Replacements in a nanobody designed against a Rho termination factor N-terminal domain-containing protein

The target is a Rho termination factor N-terminal domain-containing protein from Hyphomicrobiales.

Target sequence: MRAKVIQAFPGAPDGAIHPRQIEVGEVIEGDLARVAVDQKWAEETDEEVSDDSVDFAEMTVDQLRAYAVDHDIDLGTATKKAAIISAIKKAAE

Starting nanobody, numbered sequentially: QLQLVESGGGLVQAGGSMRLSCAASRNIINYDIGWHRQAPGKQRELVAKIFYRLTTYADSVKGRFTISRDNTKNTVYLQMNSLKVEDTAVYYCAAERPGYYETYWGQGTQVTVSS

Folding the sequences together gives this model.
Amino acid sequence: MRAKVIQAFPGAPDGAIHPRQIEVGEVIEGDLARVAVDQKWAEETDEEVSDDSVDFAEMTVDQLRAYAVDHDIDLGTATKKAAIISAIKKAAE
Amino acid sequence: QLQLVESGGGLVQAGGSMRLSCAASRNIINYDIGWHRQAPGKQRELVAKIFYRLTTYADSVKGRFTISRDNTKNTVYLQMNSLKVEDTAVYYCAAERPGYYETYWGQGTQVTVSS
């Protein structure tokens, strides 16, 4: 079962090490999708699971920098992980 | 879930070249994809891995092997140049997503380098 998120909620996708914020518009699957539909945080869909959904907190600094370069994101003076994540998220606004 | 299928292996003379392919059953853009190899009687070892433009290589293959990806085909490649007899192994494709326990493995493809 796949579902499209209509209300942001904290949750852990199947197999995830840690929970994260699941954002509106994500397409999720498995037990997380079933729970989200039951709670009315998501609606069942035939759309593909979001492959653009990433958990930046679980990436290394090197992985975050590679992500930013591939997306033409200017990290400015950010050098620490939290600052890099903040710059990436701000660019998506 | 995610399925991986390796291809391109075979027999090659030392000094030769070979390209391996790893075809994924769905989009792998947010996966860290790696090639591993296992020679007879040895433990499986990482050969190369790729995440977006970030690449990492084992010291034994640096300068000879190149990992690359084509996200429009959900495929990762391993270009192997200047092959040596010690490169003989079963090569496996593996995929894992940052923050997840599960690692997905292919069935492997045999590479045999003859002198």

All structures and effects described here are computed predictions, judged at the interface, rather than measurements.

Provided I29H+Y100H is present, the binder's hold on the target is predicted to loosen greatly. In the starting template, Tyr100 of CDR3 rests against target Pro13, Gly15 and Ala16, while Ile29 of CDR1 only grazes target Asp51. The mutant cannot be placed reliably. Tyr100 has more contact to lose, but the two effects are not separated.

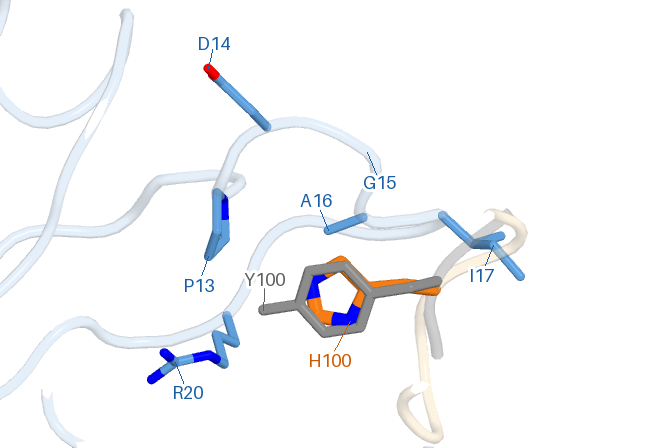
Y100H overlaid on the template pose, with the old side chain gray, the new one orange and target residues, including Pro13, Gly15 and Ala16, blue. Throughout, dashed lines are the polar contacts of just the one model drawn; the text goes by what most predictions agree on, which may be fewer bonds.

For R97D, the model gives severely impaired binding. Binder Arg97 merely brushes target Ser50 and Ser53, yet the mutant has no dependable pose. Target Asp51 and Asp52 lie between those serines, so reversing the charge may bring repulsion from this acidic loop.

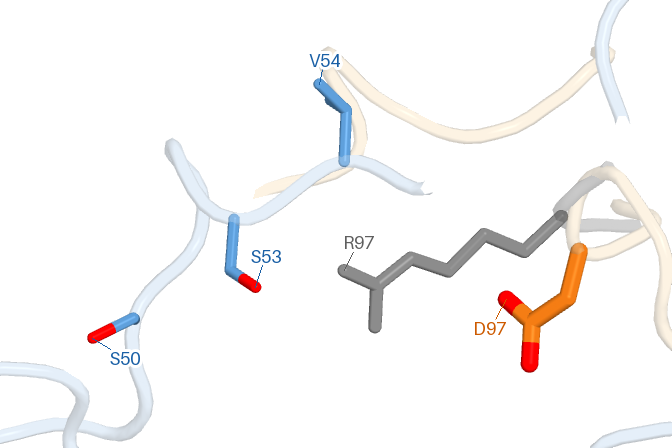
R97D overlaid on the template pose, near target Ser50, Ser53 and Val54.

With D32E+E96S, the predicted hold tightens, and the mutant becomes the template. Binder Glu32 hydrogen-bonds to target Gln63 as the aspartate does, perhaps reaching it more comfortably with its extra methylene. Binder position 96 has no persistent target contact before or after. This mutant alone cannot apportion the gain.

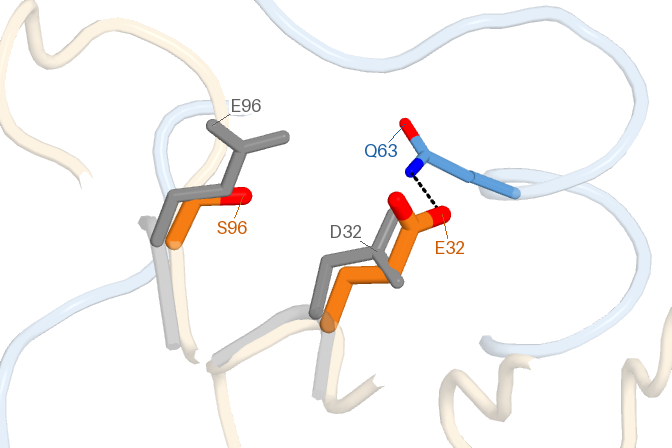
D32E+E96S, shown with target Gln63.

Once Y100N is introduced, the hold is expected to loosen sharply. The binder loses the ring that lies against target Pro13, Gly15 and Ala16, and its placement becomes uncertain. A small polar amide probably cannot cover this loop as a broad aromatic face does.

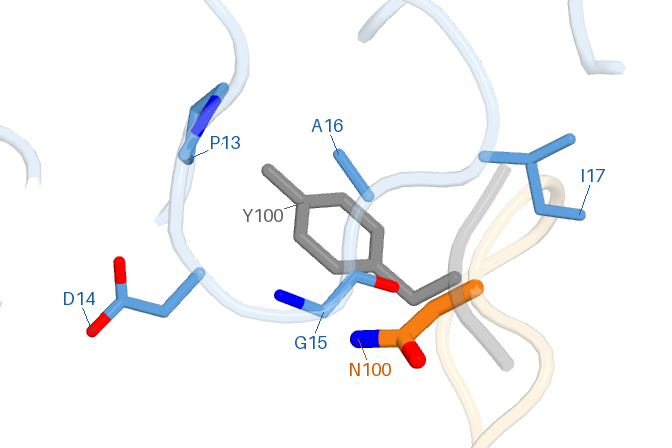
Y100N overlaid on the template pose, beside target Pro13 to Ile17.

The model's output for Y101P is impaired binding. Binder Tyr101 forms a main-chain hydrogen bond with target Gly15 and leans on target Ala16 and Ile17, whereas the mutant has no reliable pose. Proline lacks an amide hydrogen and restricts the backbone, which could disrupt this pairing as well as removing the ring.

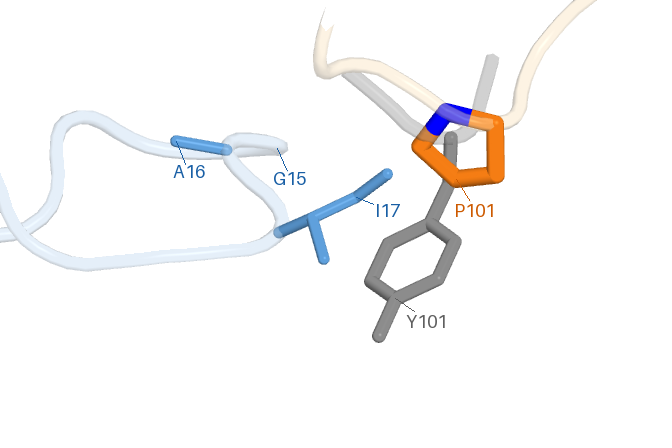
Y101P beside target Gly15, Ala16 and Ile17.

With E32D, the computed hold loosens. Both acids hydrogen-bond to target Gln63, so the difference presumably lies in reach or geometry. Because binder Ser96 stays in place, this reversion isolates a benefit of glutamate at position 32.

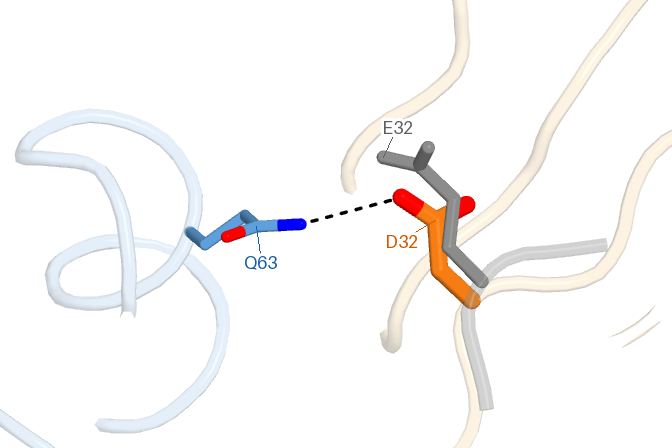
E32D beside target Gln63.

Provided I29R+I33V+R53E is present, the hold is predicted to tighten, and all three replacements enter the template. Unlike the isoleucine, binder Arg29 forms a salt bridge with target Asp70 and touches target His71. Binder position 33 still makes no lasting contact, and Glu53 lies against target Ala66 and Val69 as the arginine does. Elsewhere, binder Asn27 gains a hydrogen bond to target Asp51, and binder Tyr100 leaves target Pro13. The new charge pair is a plausible contributor, though it is not tested alone.

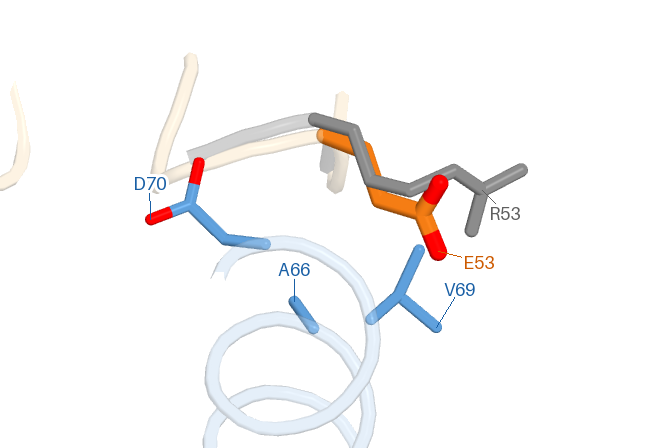
R53E beside target Ala66, Val69 and Asp70.

Modelling Y52W+P98Y yields greatly impaired binding. In the template, Tyr52 of CDR2 sits against the target helix at Ala66, Tyr67, Asp70 and His71, and binder Pro98 meets target Glu58 and Met59. No trustworthy pose emerges for the mutant. Both replacements add bulk, so either might crowd the interface.

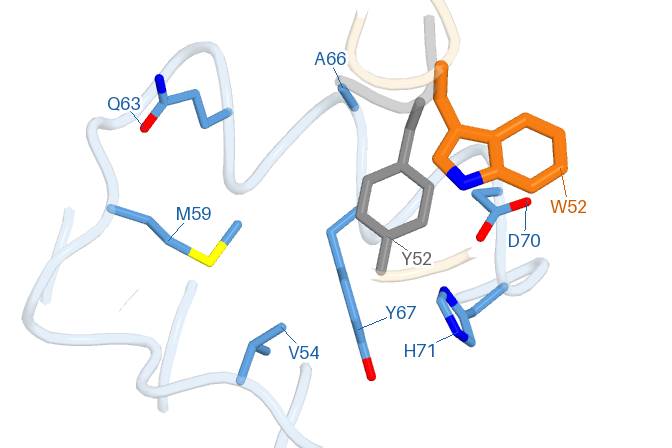
Y52W near target Ala66, Tyr67, Asp70 and His71.

With Y101S, the modelled hold loosens. Binder Ser101 keeps the main-chain bond to target Gly15 but gives up the packing against target Ala16 and Ile17. This suggests that the side chain contributes beyond the backbone pairing.

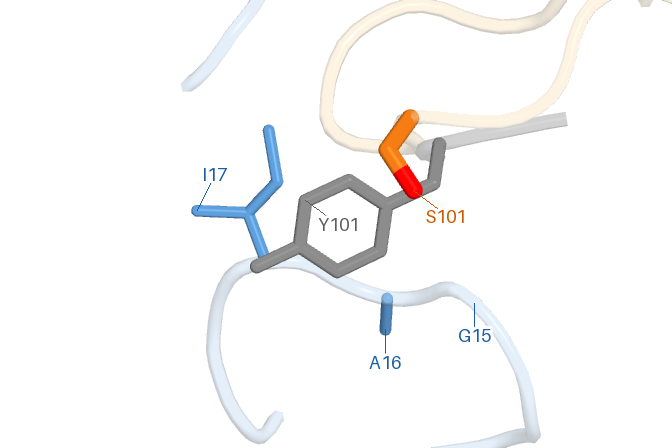
Y101S beside target Gly15, Ala16 and Ile17.

When R26H+Y52F+Y100V is present, the hold is expected to loosen greatly. The binder loses the arginine paired with target Asp52, the hydroxyl of the tyrosine on the target helix, and the ring over target Gly15 and Ala16. Its new position is too uncertain to show which loss matters most.

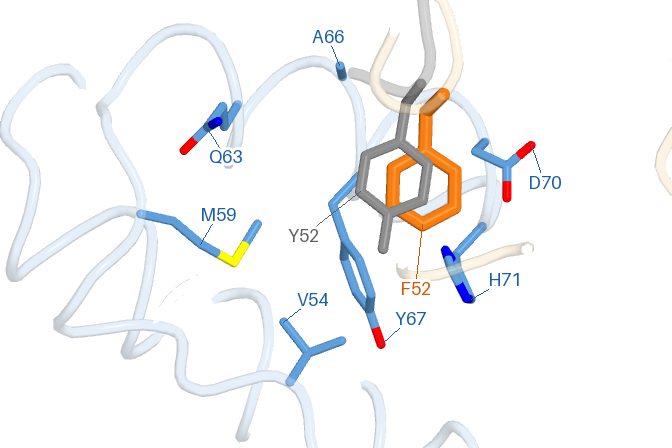
Y52F near target Ala66, Tyr67, Asp70 and His71.

For T55P, the model reports essentially unaltered binding, and the template is retained. Neither residue at binder position 55 steadily engages the target. Binder Arg29 gains packing and a salt bridge with target Asp51, and binder Tyr100 regains target Pro13, but these additions bring no clear advantage.

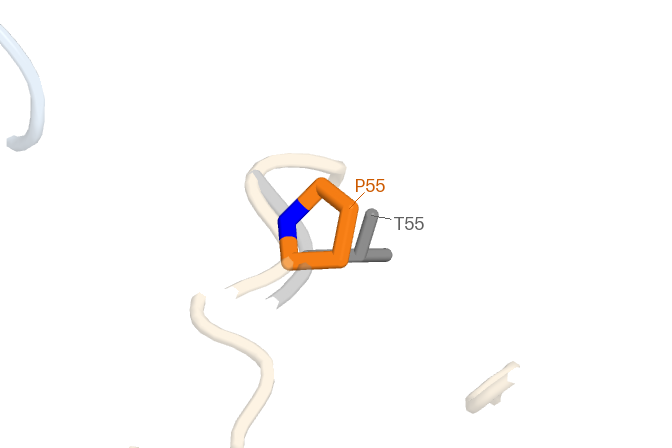
T55P, with no target residue close enough to be drawn.

With R26H+Y52W+Y101L, the predicted hold loosens markedly. Binder His26 only skims target Asp51, forfeiting the arginine's salt bridge to target Asp52, and binder Asn27 loses its hydrogen bond to target Asp51. Binder Trp52 keeps the tyrosine's helix contacts, while Leu101 retains target Gly15 and Ile17 but not Ala16. Weaker attachment to both target loops may account for the decline.

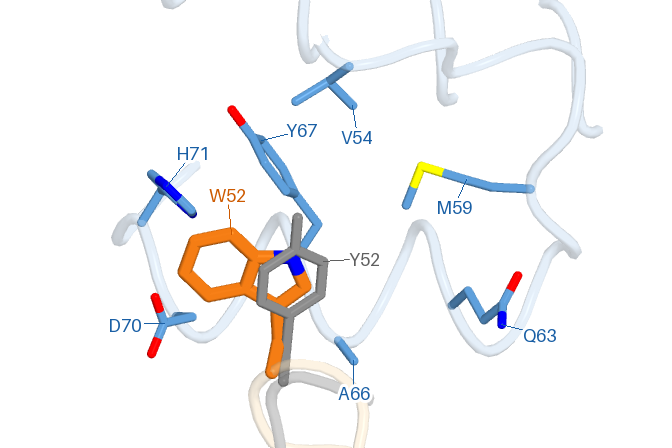
Y52W near target Ala66, Tyr67, Asp70 and His71.

Provided Y52F+Y100R is present, the hold is predicted to loosen sharply. Both new side chains keep their predecessors' packing partners, and binder Arg100 adds a salt bridge to target Asp51. Binder Arg26 also gains one with target Glu29, and binder Tyr101 and Glu102 settle against target Gly15. However, binder Asn27 no longer packs against target Asp51, and binder Tyr31 loses its bond and packing with target Asp52. These mixed changes do not readily explain so large a decline.

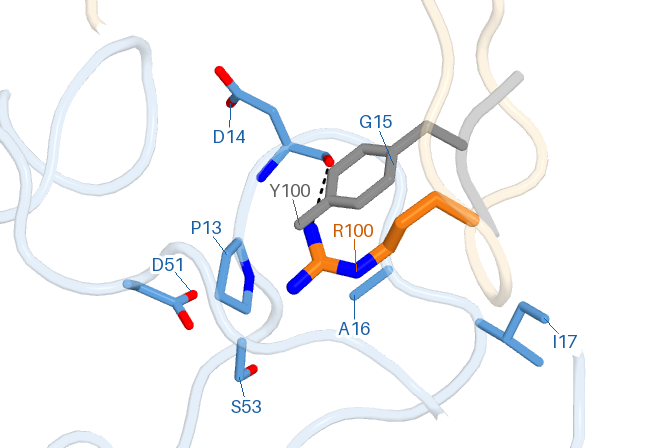
Y100R near target Gly15, Ala16 and Asp51.

The model's output for P98H is impaired binding. Binder His98 preserves the proline's contacts with target Glu58 and Met59, and also touches and hydrogen-bonds to target Gln63. Binder Leu54 gains target Ala66, but binder Glu32 loses its own bond to the glutamine. Histidine may therefore displace a more useful partner.

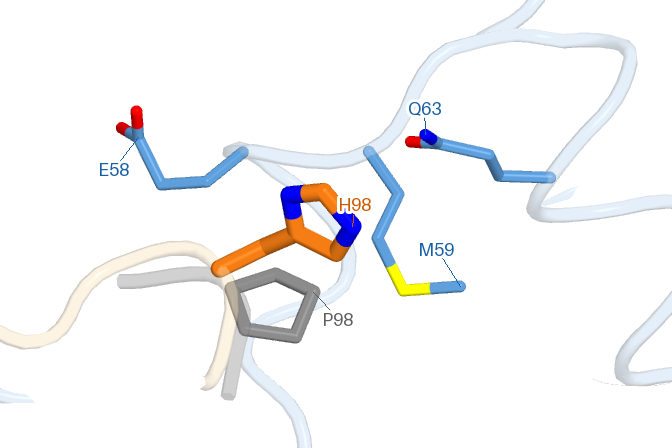
P98H beside target Glu58, Met59 and Gln63.

With N30S+Y100E, the computed hold loosens. Binder Asn30 bonds to the backbone of target Asp52 and rests on target Val54, whereas serine scarcely reaches target Asp51 and Val54. Binder Glu100 keeps target Gly15 but loses Ala16. Binder Arg26, Asn27 and Tyr31 also shed contacts with target Asp51 or Asp52, suggesting that CDR1 sits less securely on the acidic loop.

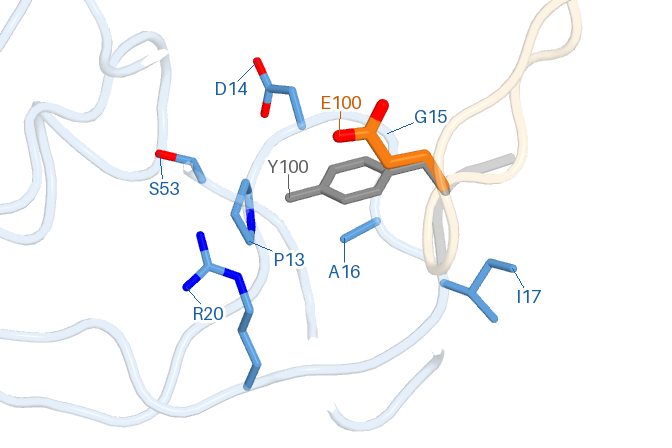
Y100E near target Pro13 to Ile17, Arg20 and Ser53.

Once N30Y+E102G is introduced, the hold is expected to tighten, and this mutant becomes the template. Binder Tyr30 trades the asparagine's hydrogen bond for packing against target Asp52, while keeping target Val54. Binder position 102 has no stable contact in either form. Binder Arg26 switches from target Asp52 to Glu29, and target Asp51 loses binder Asn27 but gains a salt bridge with binder Arg97. Broader packing or the rearranged charge pairs may help, though neither replacement is isolated.

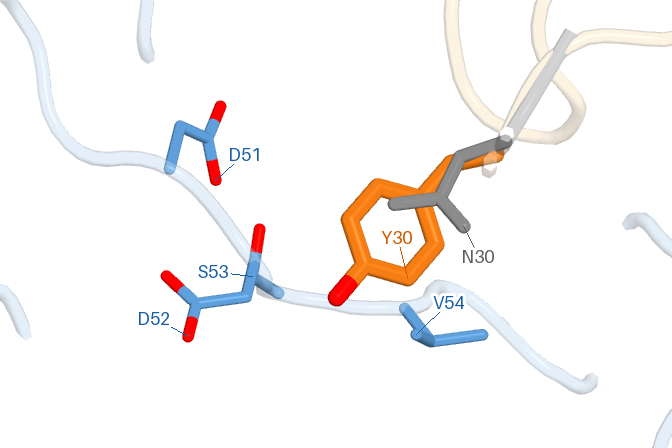
N30Y beside target Asp51 to Val54.

For Y30H, the model gives improved binding, and the replacement is carried forward. Binder His30 retains the packing against target Asp52 and Val54 and adds a hydrogen bond to that aspartate. Its compact ring appears to suit this site by offering both a flat face and a well-placed donor.

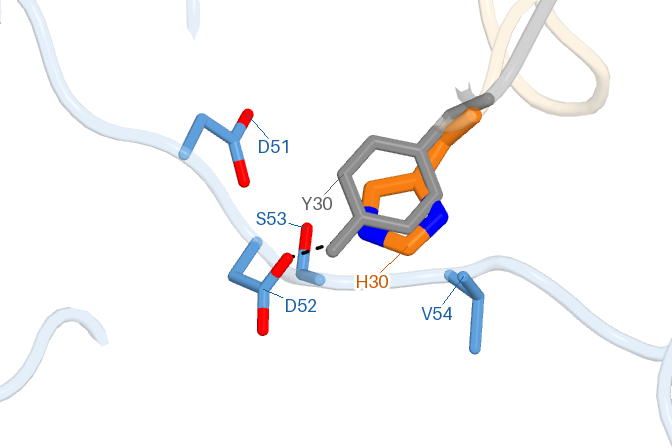
Y30H beside target Asp51 to Val54.

With L54R+P98V, the predicted hold loosens greatly. Binder Arg54 exchanges the leucine's packing against target Asp62 and Ala66 for a salt bridge to that aspartate, and binder Val98 touches target Glu58 as well as Met59. Binder His30 shifts from target Asp52 to Asp51, and binder Glu32 loses its bond to target Gln63. That loss also accompanies P98H, hinting that proline helps preserve the bond, although the leucine may matter too.

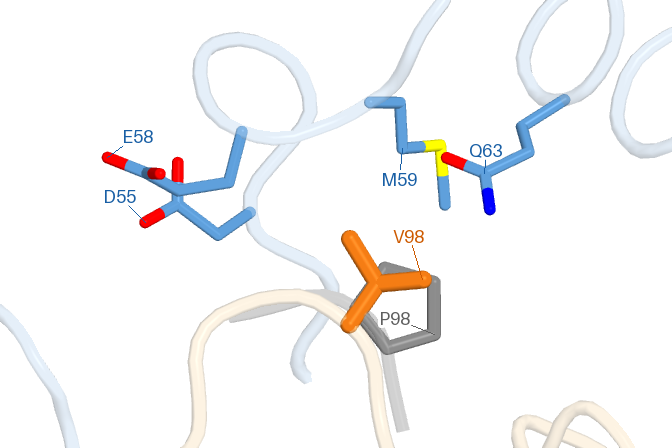
P98V near target Asp55, Glu58, Met59 and Gln63.

The best design overall carries I29R+N30H+D32E+I33V+R53E+E96S+E102G. It has a confidently modelled interface and is predicted to bind far better than the starting nanobody.

Final sequence: QLQLVESGGGLVQAGGSMRLSCAASRNIRHYEVGWHRQAPGKQRELVAKIFYELTTYADSVKGRFTISRDNTKNTVYLQMNSLKVEDTAVYYCAASRPGYYGTYWGQGTQVTVSS

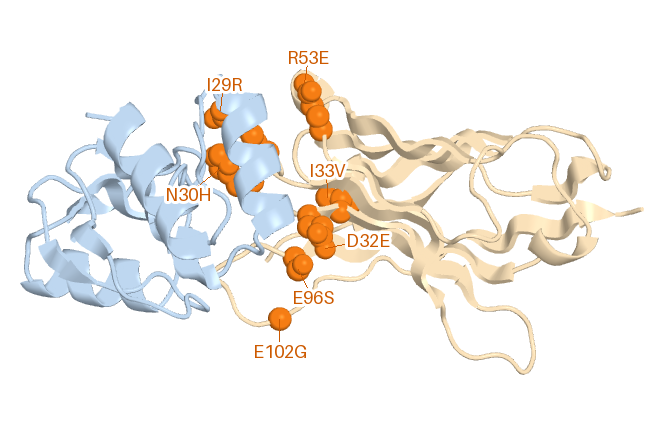
The final complex, with the target pale blue, the binder pale orange and side chains that differ from the start as orange spheres.

The predictions favor a binder that engages three parts of this target. Along the target loop from Pro13 to Ile17, they favor main-chain pairing through binder Gly99 and Tyr101, with tyrosine rings at 100 and 101. On the target surface from Met59 to Asp70, the favored design packs with binder Phe51, Tyr52, Leu54 and Pro98, and offers glutamate rather than aspartate at 32 to target Gln63. Around target Asp51 and Asp52, it supplies histidine at 30 and arginines at 29 and 97, while binder Arg26 pairs with target Glu29.

Support is less direct for positions 26, 29, 52 and 54, which change only alongside others, and Phe51 is untested. Binder Arg29 ends up paired with target Asp52 rather than Asp70, and binder Glu53 lies near the like charge of target Asp70, so it may simply be a passenger. The predictions argue against replacing either interface tyrosine in CDR3, placing an acid at 97, or disturbing Pro98, and an extra salt bridge does not by itself assure a gain.